The starting design was an antibody Fv of 226 residues, modelled against the ribosomal silencing factor RsfS from Bacteroidota. All structures and changes in binding described here were predicted, not measured.

The target sequence was: MTKKEIAVNPNPQSGGNLEDVIIQSLIEKNGIKICKIDLKKINHVFFDSFIICSGSSKTHVDTLSDFVQRNVRKVTHIHPSYVEGKSNGEWILIDYFNIIVHIFQEETRAFYEIEKLWSDAPIQEF

The starting design, numbered sequentially along each chain, was: VH: QVQLVQSGAEVKKPGASVKVSCKAFGYDFIFEYSHWVRQAPGQGLEWVGWILMFIPRTNYAQKFQGRVTMTRDTSISTAYMELSRLRSDDTAVYYCARSPLSSGETDIWGQGTMVTVSS VL: DIQMTQSPSSVSASVGDRVTIACRASESVSNDLNWYQQRPGKAPQLLIYAASNLASGVPSRFSGSGSGTDFTLTINSLQPEDFATYYCQQDYSVPYTFGGGTKLEIK

This is the structural model for those sequences.
């Protein structure tokens, strides 16, 4: 399978709606420095986008994560394939197939610098 | 210094399983694929599959589907490949290799693990 | 699966020679073609990625060219340390298949 074949969302109809629900959920719970990295044209990457957000505390990171998942479930009926980092609270990763949501405490975000991994990937800020 | 260190050589009987480990040293970056590639004695390279390090997604060559399982433990920077129902033609050196998401190229390899399957 | 065919399977050459190794894909792989060097008893090492880009630390006497189905690796001014087996690999479509290898012997 090529990158294009692997990147296909198994629930394609809700893809664009899914991004909007995620972003609006982060905005509603006062997510900090919300951005989307568009990966559709990046070779050897099997995702359409990363959505990245900071929380001000471990509790805020947890709240952002829980609210995203609840709203996505209620609006789109989509469940994540995988969730990691809930016990830590420094970085929660939510795997929505072609969309990966990263919710960080700011220090951890600055360490990884995910925004800079692809110099040519479009970035949209919210 | 950045390197991948693999577990030691294994001798197995047909029908057994083997689990090879691959631990990264000198970095803590997890936005990468961990590839596995094997080489039978005197033969060329054969791609087995990959696992993503930051989420446990896998892709296996069809030839190994149903017999191979790749896992990872990010707390110790280690990827694993387990091959079951071994047969003599599984005798090979098994390599792990890193491929960053940003480049898609494989740029660091483990030293290899010899797996010998003999009746 | 995309089949990768290398030629020649082996070549003998002298220090200072120019050597060219060919790799053909059974269908287009765009520019998603890597070249590896493997010295006896060692893991492979990346030489060229995306058909023509030198990997970090690789001497400029190595070059890659081609796109689609036909690719070449060229070694200008062969050195004694270039004794090795060379593999192409496509990373366009899983499984990421390798060519059969070209063994370079230095006289």
């Amino acid at each position: 399978m090529t990158k294009k074949e692997i990147a296909v969302n198994p629930n394609p109809q809700s893809g664009g709606n899914l991004e909007d629900v995620i972003i609006q959920s982060l905005i509603e719970k006062n997510g900090i420095k919300i951005c989307k990295i568009d990966l559709k044209k990046i070779n050897h990457v099997f995702f359409d986008s990363f959505i990245i957000c900071s929380g001000s505390s471990k509790t805020h990171v947890d709240t952002l994560s829980d609210f995203v998942q609840r709203n996505v479930r209620k609006v789109t009926h989509i469940h994540p394939s995988y969730v990691e980092g809930k016990s830590n609270g420094e970085w929660i990763l939510i795997d929505y197939f072609n969309i990966i949501v990263h919710i960080f405490q700011e220090e951890t975000r600055a360490f990884y610098e995910i925004e800079k991994l692809w110099s040519d990937a479009p970035i949209q800020e919210f | 210094q950045v390197q991948l260190v693999q577990s030691g050589a294994e001798v197995k009987k047909p029908g057994a399983s083997v689990k090879v480990s691959c631990k990264a040293f000198g970095y803590d970056f997890i936005f990468e694929y961990s590839h596995w590639v094997r080489q039978a004695p005197g033969q060329g390279l054969e791609w087995v599959g990959w696992i993503l390090m930051f989420i446990p997604r896998t892709n296996y060559a069809q030839k190994f589907q149903g017999r191979v399982t790749m896992t990872r433990d990010t707390s110790i920077s280690t990827a694993y490949m387990e091959l079951s129902r071994l047969r003599s033609d599984d005798t090979a050196v098994y390599y792990c290799a890193r491929s960053p998401l940003s480049s898609g190229e494989t740029d660091i390899w483990g030293q290899g693990t010899m797996v010998t399957v003999s009746s | 699966d995309i089949q990768m065919t290398q030629s020649p399977s082996s070549v003998s050459a002298s220090v200072g020679d120019r050597v060219t190794i060919a790799c053909r894909a059974s269908e287009s792989v765009s520019n998603d073609l890597n070249w590896y060097q493997q010295r006896p008893g060692k893991a492979p090492q990346l030489l060229i990625y995306a058909a023509s880009n030198l990997a970090s630390g690789v001497p400029s006497r190595f070059s890659g060219s081609g796109s689609g189905t036909d690719f070449t690796l060229t070694i200008n001014s062969l050195q004694p340390e270039d004794f090795a087996t060379y593999y192409c690999q496509q990373d366009y479509s899983v499984p990421y298949t390798f060519g059969g290898g070209t063994k370079l012997e230095i006289k």

The heavy chain supplied most of the interface. In CDR-H1, heavy-chain F31 sat in a largely aromatic and aliphatic patch formed by target W91, H102, Y112, I114 and L117. CDR-H2 gathered around target F46, F47 and the neighbouring strands, while heavy-chain R57 and framework R72 formed salt bridges with target D95 and E84, respectively. CDR-H3 lay against target L117 and W118, and CDR-L3 reached target H44 and the N-terminus.

The first mutant was heavy-chain F31E/W50Y. The phenylalanine had occupied the patch around target Y112, and the tryptophan had rested on target F46. In terms of predicted binding, the pair made the binder far inferior to the starting design, which remained the baseline. No reliable pose emerged, but burying a carboxylate among nonpolar side chains would plausibly be costly.

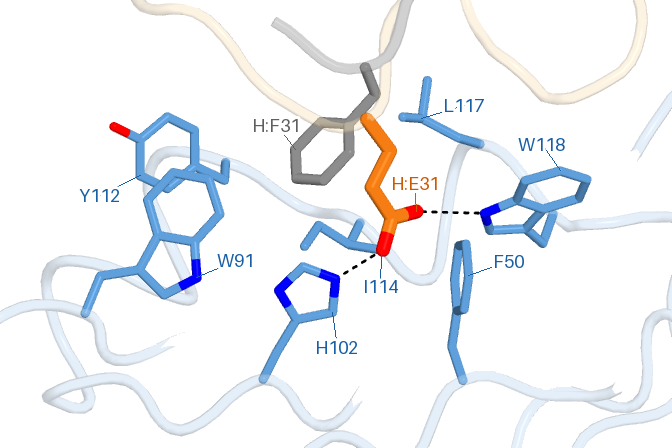
Heavy-chain F31E is shown with the old side chain in gray, the new one in orange, and target residues including W91, H102 and Y112 in blue. The close-ups each come from a single predicted structure, whose polar contacts are dashed; the description keeps to bonds found in a majority of the models.

Heavy-chain F29Y was paired with light-chain D32Y. The phenylalanine had touched target L117, and the CDR-L1 aspartate had only grazed target N43 and H44. The predicted effect was much stronger binding, and this mutant became the baseline. Heavy-chain Y29 kept the old contact, lay against target Y112 and hydrogen-bonded to its backbone, while light-chain Y32 covered target N43 and H44. Either the added hydroxyl or the broader contact with the loop could explain the gain.

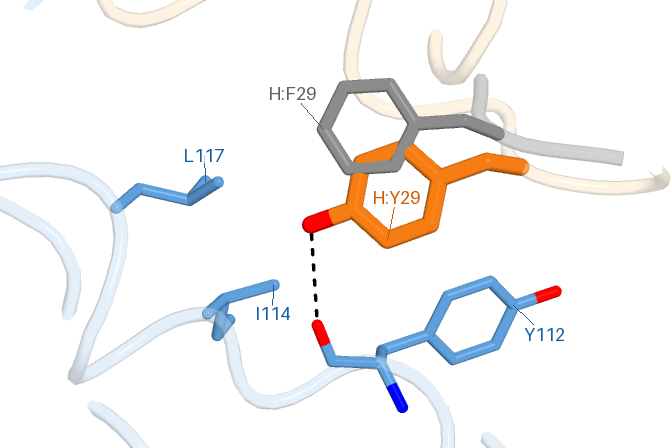
Heavy-chain F29Y is shown beside target Y112, I114 and L117.

Heavy-chain R57Q came with light-chain Y92S. Besides its salt bridge to target D95, the arginine had lain against target F47 and F97 and bonded to the latter's backbone; the tyrosine's backbone had bonded to target N43. These edits were expected to weaken binding and were dropped. Heavy-chain Q57 still touched target F47 and hydrogen-bonded to D95 but lost F97, while the light-chain S92 backbone bonded to target M1 and T2. A shorter, neutral amide probably substituted poorly for the charged arginine.

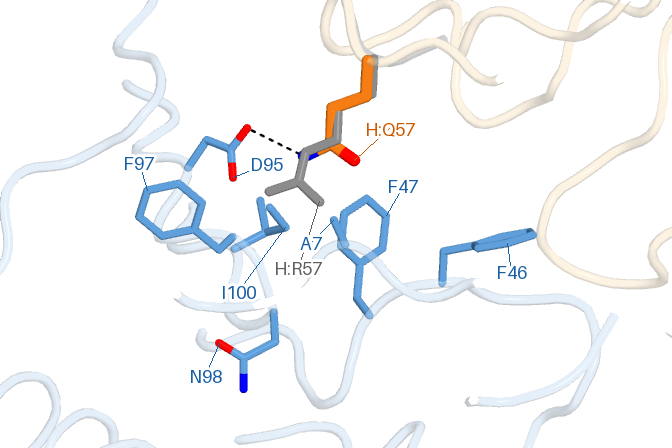
Heavy-chain R57Q is shown with target F47, D95 and F97.

In heavy-chain P56I with light-chain Y96D, the proline had contacted target Y82 and the CDR-L3 tyrosine had skimmed target F46. Introducing the pair lowered predicted affinity, so the baseline stood. The isoleucine retained target Y82 and the aspartate found no lasting partner, while heavy-chain I55 and R57 both lost target F47. The cost may therefore have come from disturbed neighbours.

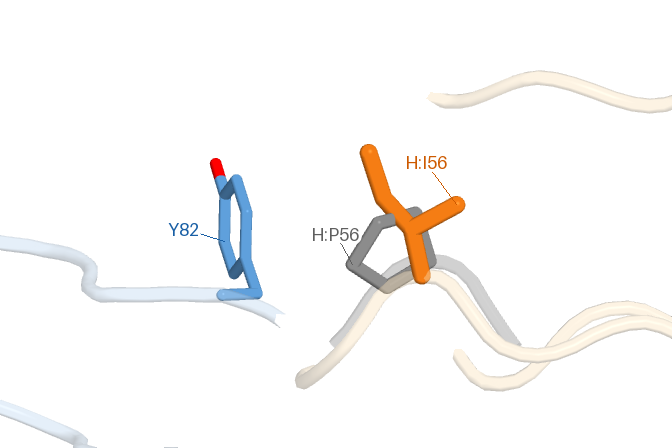
Heavy-chain P56I is shown against target Y82.

Heavy-chain P56S with light-chain Y32L replaced the same proline on target Y82 and the tyrosine covering target N43 and H44. The mutant was predicted to bind on a par with the baseline, which was retained. The serine still touched target Y82 and the leucine kept N43, although light-chain hydrogen bonds to target N43 and H44 disappeared. Neither the proline nor the tyrosine ring seemed indispensable, unless opposing effects cancelled.

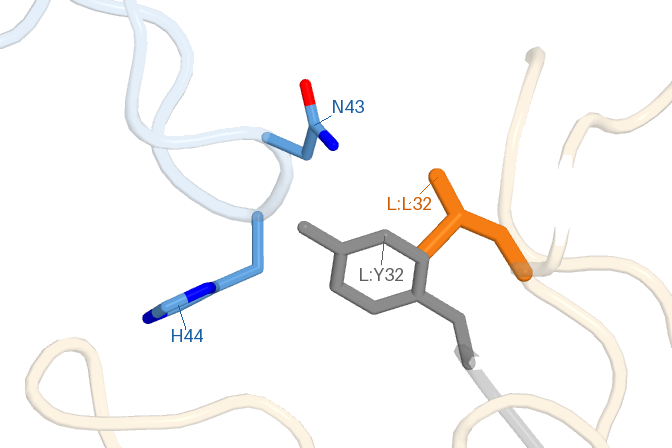
Light-chain Y32L is shown beside target N43 and H44.

Heavy-chain F31S was combined with light-chain S93F. The phenylalanine had nestled among target W91, H102, Y112 and I114, and the serine had touched target M1 and T2. Modelled binding became far weaker, and neither edit was kept. The complex could not be placed with confidence. A small polar residue at heavy-chain position 31 would probably leave the patch unfilled, though the added light-chain bulk may also have mattered.

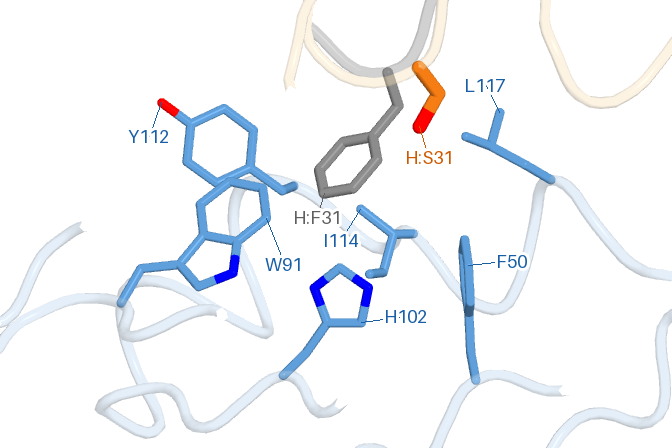
Heavy-chain F31S is shown among target W91, H102, Y112 and I114.

Heavy-chain Y33F accompanied light-chain V94Y. The original tyrosine had hydrogen-bonded to the backbone of target H44 and leaned on F46, while the valine had touched target I6. The pair was expected to weaken binding greatly and was set aside. The phenylalanine only brushed target H44, and the new tyrosine scarcely engaged target I6 and F46. Removing the hydroxyl plausibly released an anchor on this loop, and the larger light-chain residue offered little in return.

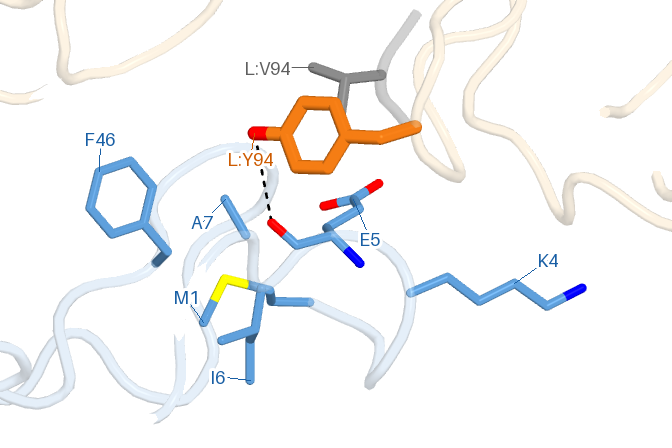
Light-chain V94Y is shown near target M1, I6 and F46.

Heavy-chain F31Y/G104T altered the ring lying among target W91, H102, Y112 and I114, along with a CDR-H3 glycine whose backbone had bonded to target H44. Introducing these edits raised predicted affinity, and both entered the baseline. Heavy-chain Y31 hydrogen-bonded to target H102 and stayed against Y112 and I114, whereas the threonine had no steady partner. Adding a polar bond while preserving the ring was the likelier benefit, apparently outweighing losses that included the bond from heavy-chain Y33 to target H44.

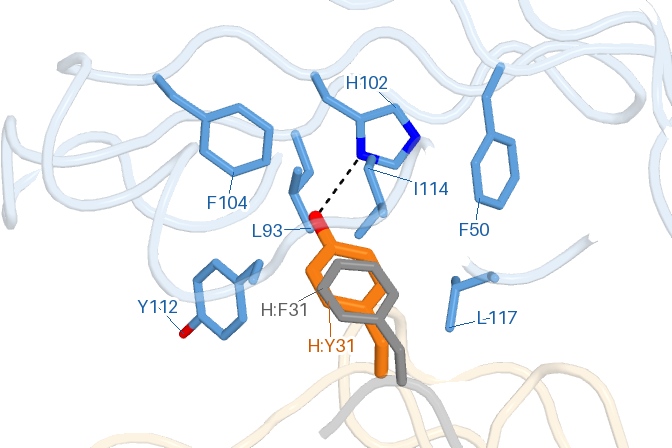
Heavy-chain F31Y is shown with target H102, Y112 and I114.

In heavy-chain D28G/R57I, the aspartate had made glancing contact with target F111 and Y112, and the arginine had engaged target F47, D95 and F97. The result was predicted to be a far poorer binder than the baseline and was discarded. No dependable pose was available, but isoleucine can supply neither the salt bridge nor the side-chain hydrogen bond, which suggested the arginine was the greater loss.

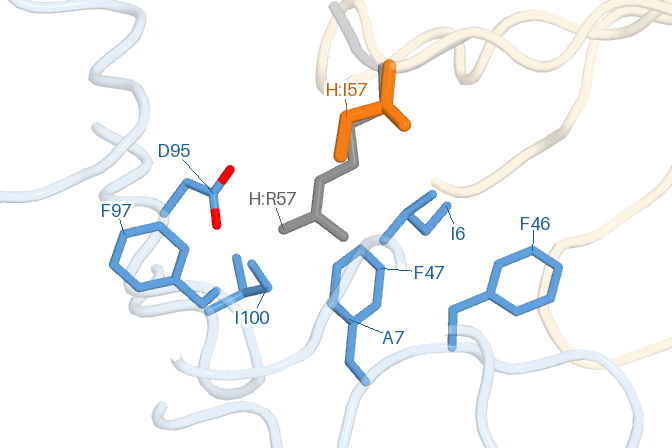
Heavy-chain R57I is shown near target F47, D95 and F97.

Heavy-chain F54S was joined by light-chain Y96I. The phenylalanine had sat against target F47, F50 and L93, while the tyrosine had only just reached target F46. The computed effect was much weaker binding, leaving the baseline unchanged. The binding geometry was uncertain, although serine would be unlikely to cover that hydrophobic surface as a phenyl ring had.

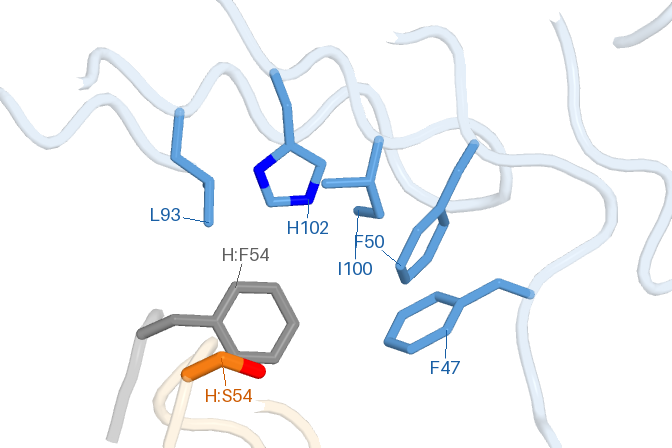
Heavy-chain F54S is shown among target F47, F50 and L93.

Heavy-chain S102V/T104Q changed CDR-H3, where the serine had touched target L117 and W118 and bonded to the L117 backbone, and the threonine had lacked a stable contact. The edits were expected to weaken binding sharply and were not adopted. The valine preserved the packing without the hydrogen bond, and the glutamine reached target H44. Heavy-chain Y29 and Y31 both lost target Y112, with the latter tyrosine now touching target F50, L117 and W118, so the change in CDR-H3 appeared to have unsettled CDR-H1.

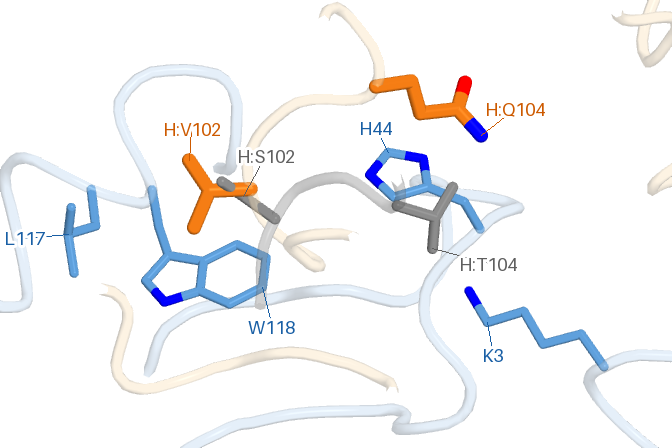
Heavy-chain S102V/T104Q is shown with target H44, L117 and W118.

Heavy-chain I55N with light-chain Y32T replaced an isoleucine lying on target F47 and D95 and a tyrosine lying on target H44. Introducing them greatly lowered predicted affinity, and the baseline held. The asparagine hydrogen-bonded to target D95, but the threonine made no persistent contact, the binder shifted, and heavy-chain Y29 lost target Y112. The new polar bond apparently could not repay the lost packing.

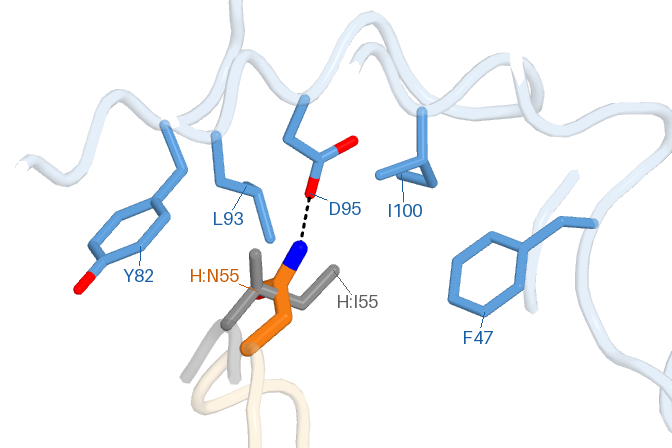
Heavy-chain I55N is shown beside target F47, L93 and D95.

In heavy-chain Y31R/L101I, the tyrosine had bonded to target H102 and touched Y112 and I114, while the leucine had rested on target F50, L117 and W118. This mutant was far inferior to the baseline in modelled binding and was not pursued. In an altered pose, the arginine bonded to the backbone of target Y112 and touched L117, the isoleucine lost target F50, and heavy-chain F54 moved from target F47 to W91, H102 and I114. The patch seemed to accept an aromatic ring more readily than a charge.

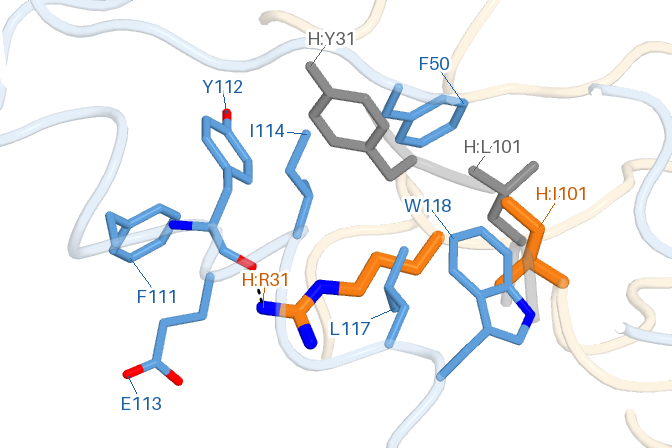
Heavy-chain Y31R/L101I is shown with target F50, Y112, L117 and W118.

Heavy-chain I30M was combined with light-chain V29I/V94L. The isoleucine had touched target W91 and Y112; light-chain V29 had no regular contact, and V94 lay against target M1, bonded backbone to backbone. Predicted binding became stronger, and all three edits joined the baseline. The methionine kept the same partners and light-chain I29 remained unengaged. Light-chain L94 kept the backbone bond and now rested on target F46, while heavy-chain Y33 regained its bond to target H44 and heavy-chain T104 touched that histidine. A closer fit around this loop may explain the gain, though no edit was isolated.

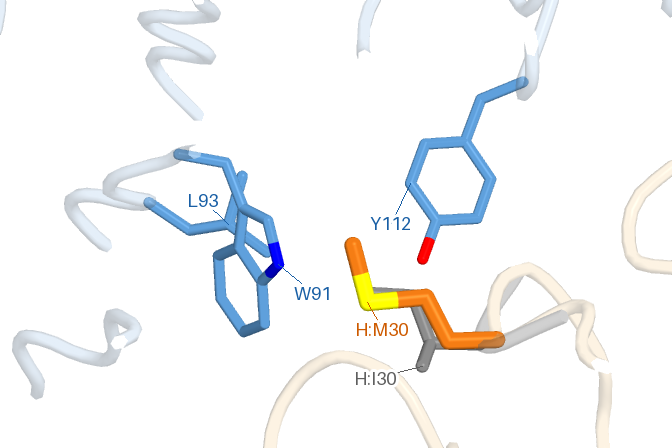
Heavy-chain I30M is shown against target W91, L93 and Y112.

Heavy-chain Y31R/R57L replaced the tyrosine contacting target H102, F104, Y112 and I114 and the arginine contacting target F47, D95 and F97. The pair was expected to weaken binding severely and was rejected. No trustworthy pose resulted. Putting a charge in the aromatic patch while removing the one facing target D95 probably mismatched both sites.

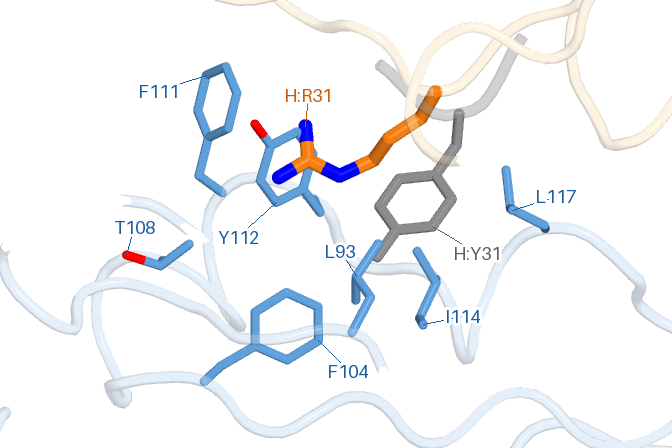
Heavy-chain Y31R is shown laid onto the earlier design's pose, near target F104, Y112 and I114.

Heavy-chain M30I/T104Q came with light-chain L94V. The methionine had touched target W91 and Y112, the threonine target H44, and the leucine target M1 and F46. Introducing these edits lowered predicted affinity, so the baseline was kept. The isoleucine held the same partners and the glutamine added a hydrogen bond to target H44, but the valine lost the leucine's contacts and merely grazed target E5. Shortening that light-chain residue was a plausible cause, although the glutamine had also appeared in an earlier mutant predicted to bind less well.

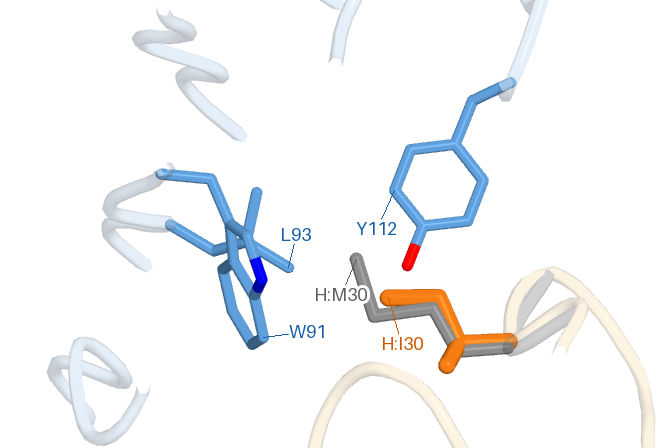
Heavy-chain M30I is shown against target W91, L93 and Y112.

The best design overall thus carried heavy-chain F29Y/I30M/F31Y/G104T and light-chain V29I/D32Y/V94L. It was predicted to bind far better than the starting design, with a confidently modelled interface.

Its sequence was: VH: QVQLVQSGAEVKKPGASVKVSCKAFGYDYMYEYSHWVRQAPGQGLEWVGWILMFIPRTNYAQKFQGRVTMTRDTSISTAYMELSRLRSDDTAVYYCARSPLSSTETDIWGQGTMVTVSS VL: DIQMTQSPSSVSASVGDRVTIACRASESISNYLNWYQQRPGKAPQLLIYAASNLASGVPSRFSGSGSGTDFTLTINSLQPEDFATYYCQQDYSLPYTFGGGTKLEIK

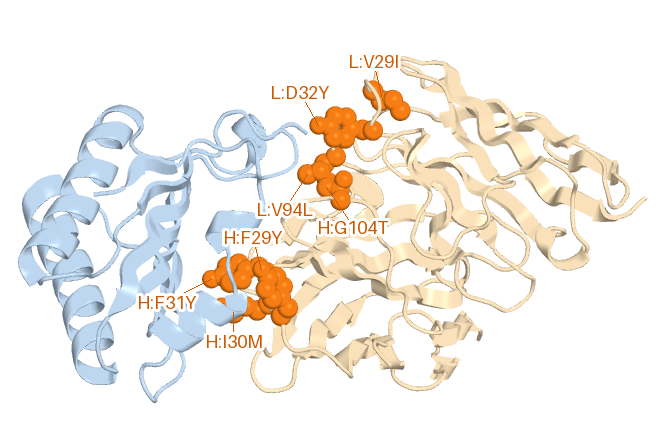
The whole final complex is shown with the target in pale blue, the binder in pale orange, and side chains that differ from the start as orange spheres.

Because edits always came in combination, the preferences of individual positions remained inferences. The predictions favored aromatic residues in CDR-H1 that could also donate a hydrogen bond: tyrosine at heavy-chain 29 for the target Y112 backbone, at 31 for target H102 and its hydrophobic surroundings, and at 33 for the target H44 backbone. In CDR-H2, they favored hydrophobic heavy-chain F54 and I55 over target F47, with heavy-chain R57 facing target D95. In CDR-H3, they favored keeping heavy-chain L101 and S102 beside target L117. The light chain did best with leucine at position 94, against target F46, and a sizeable residue such as tyrosine or leucine at 32, although the latter position made no firm contact in the final model.

Mutants were predicted to fare worse when they put a charged or small residue at heavy-chain 31, made heavy-chain 54 or 55 small and polar, or replaced heavy-chain R57. The same held, with less clear cause, for glutamine at heavy-chain 104 and replacement of light-chain Y96. Overall, the predictions favored hydrogen bonds added to existing packing over those gained at its expense.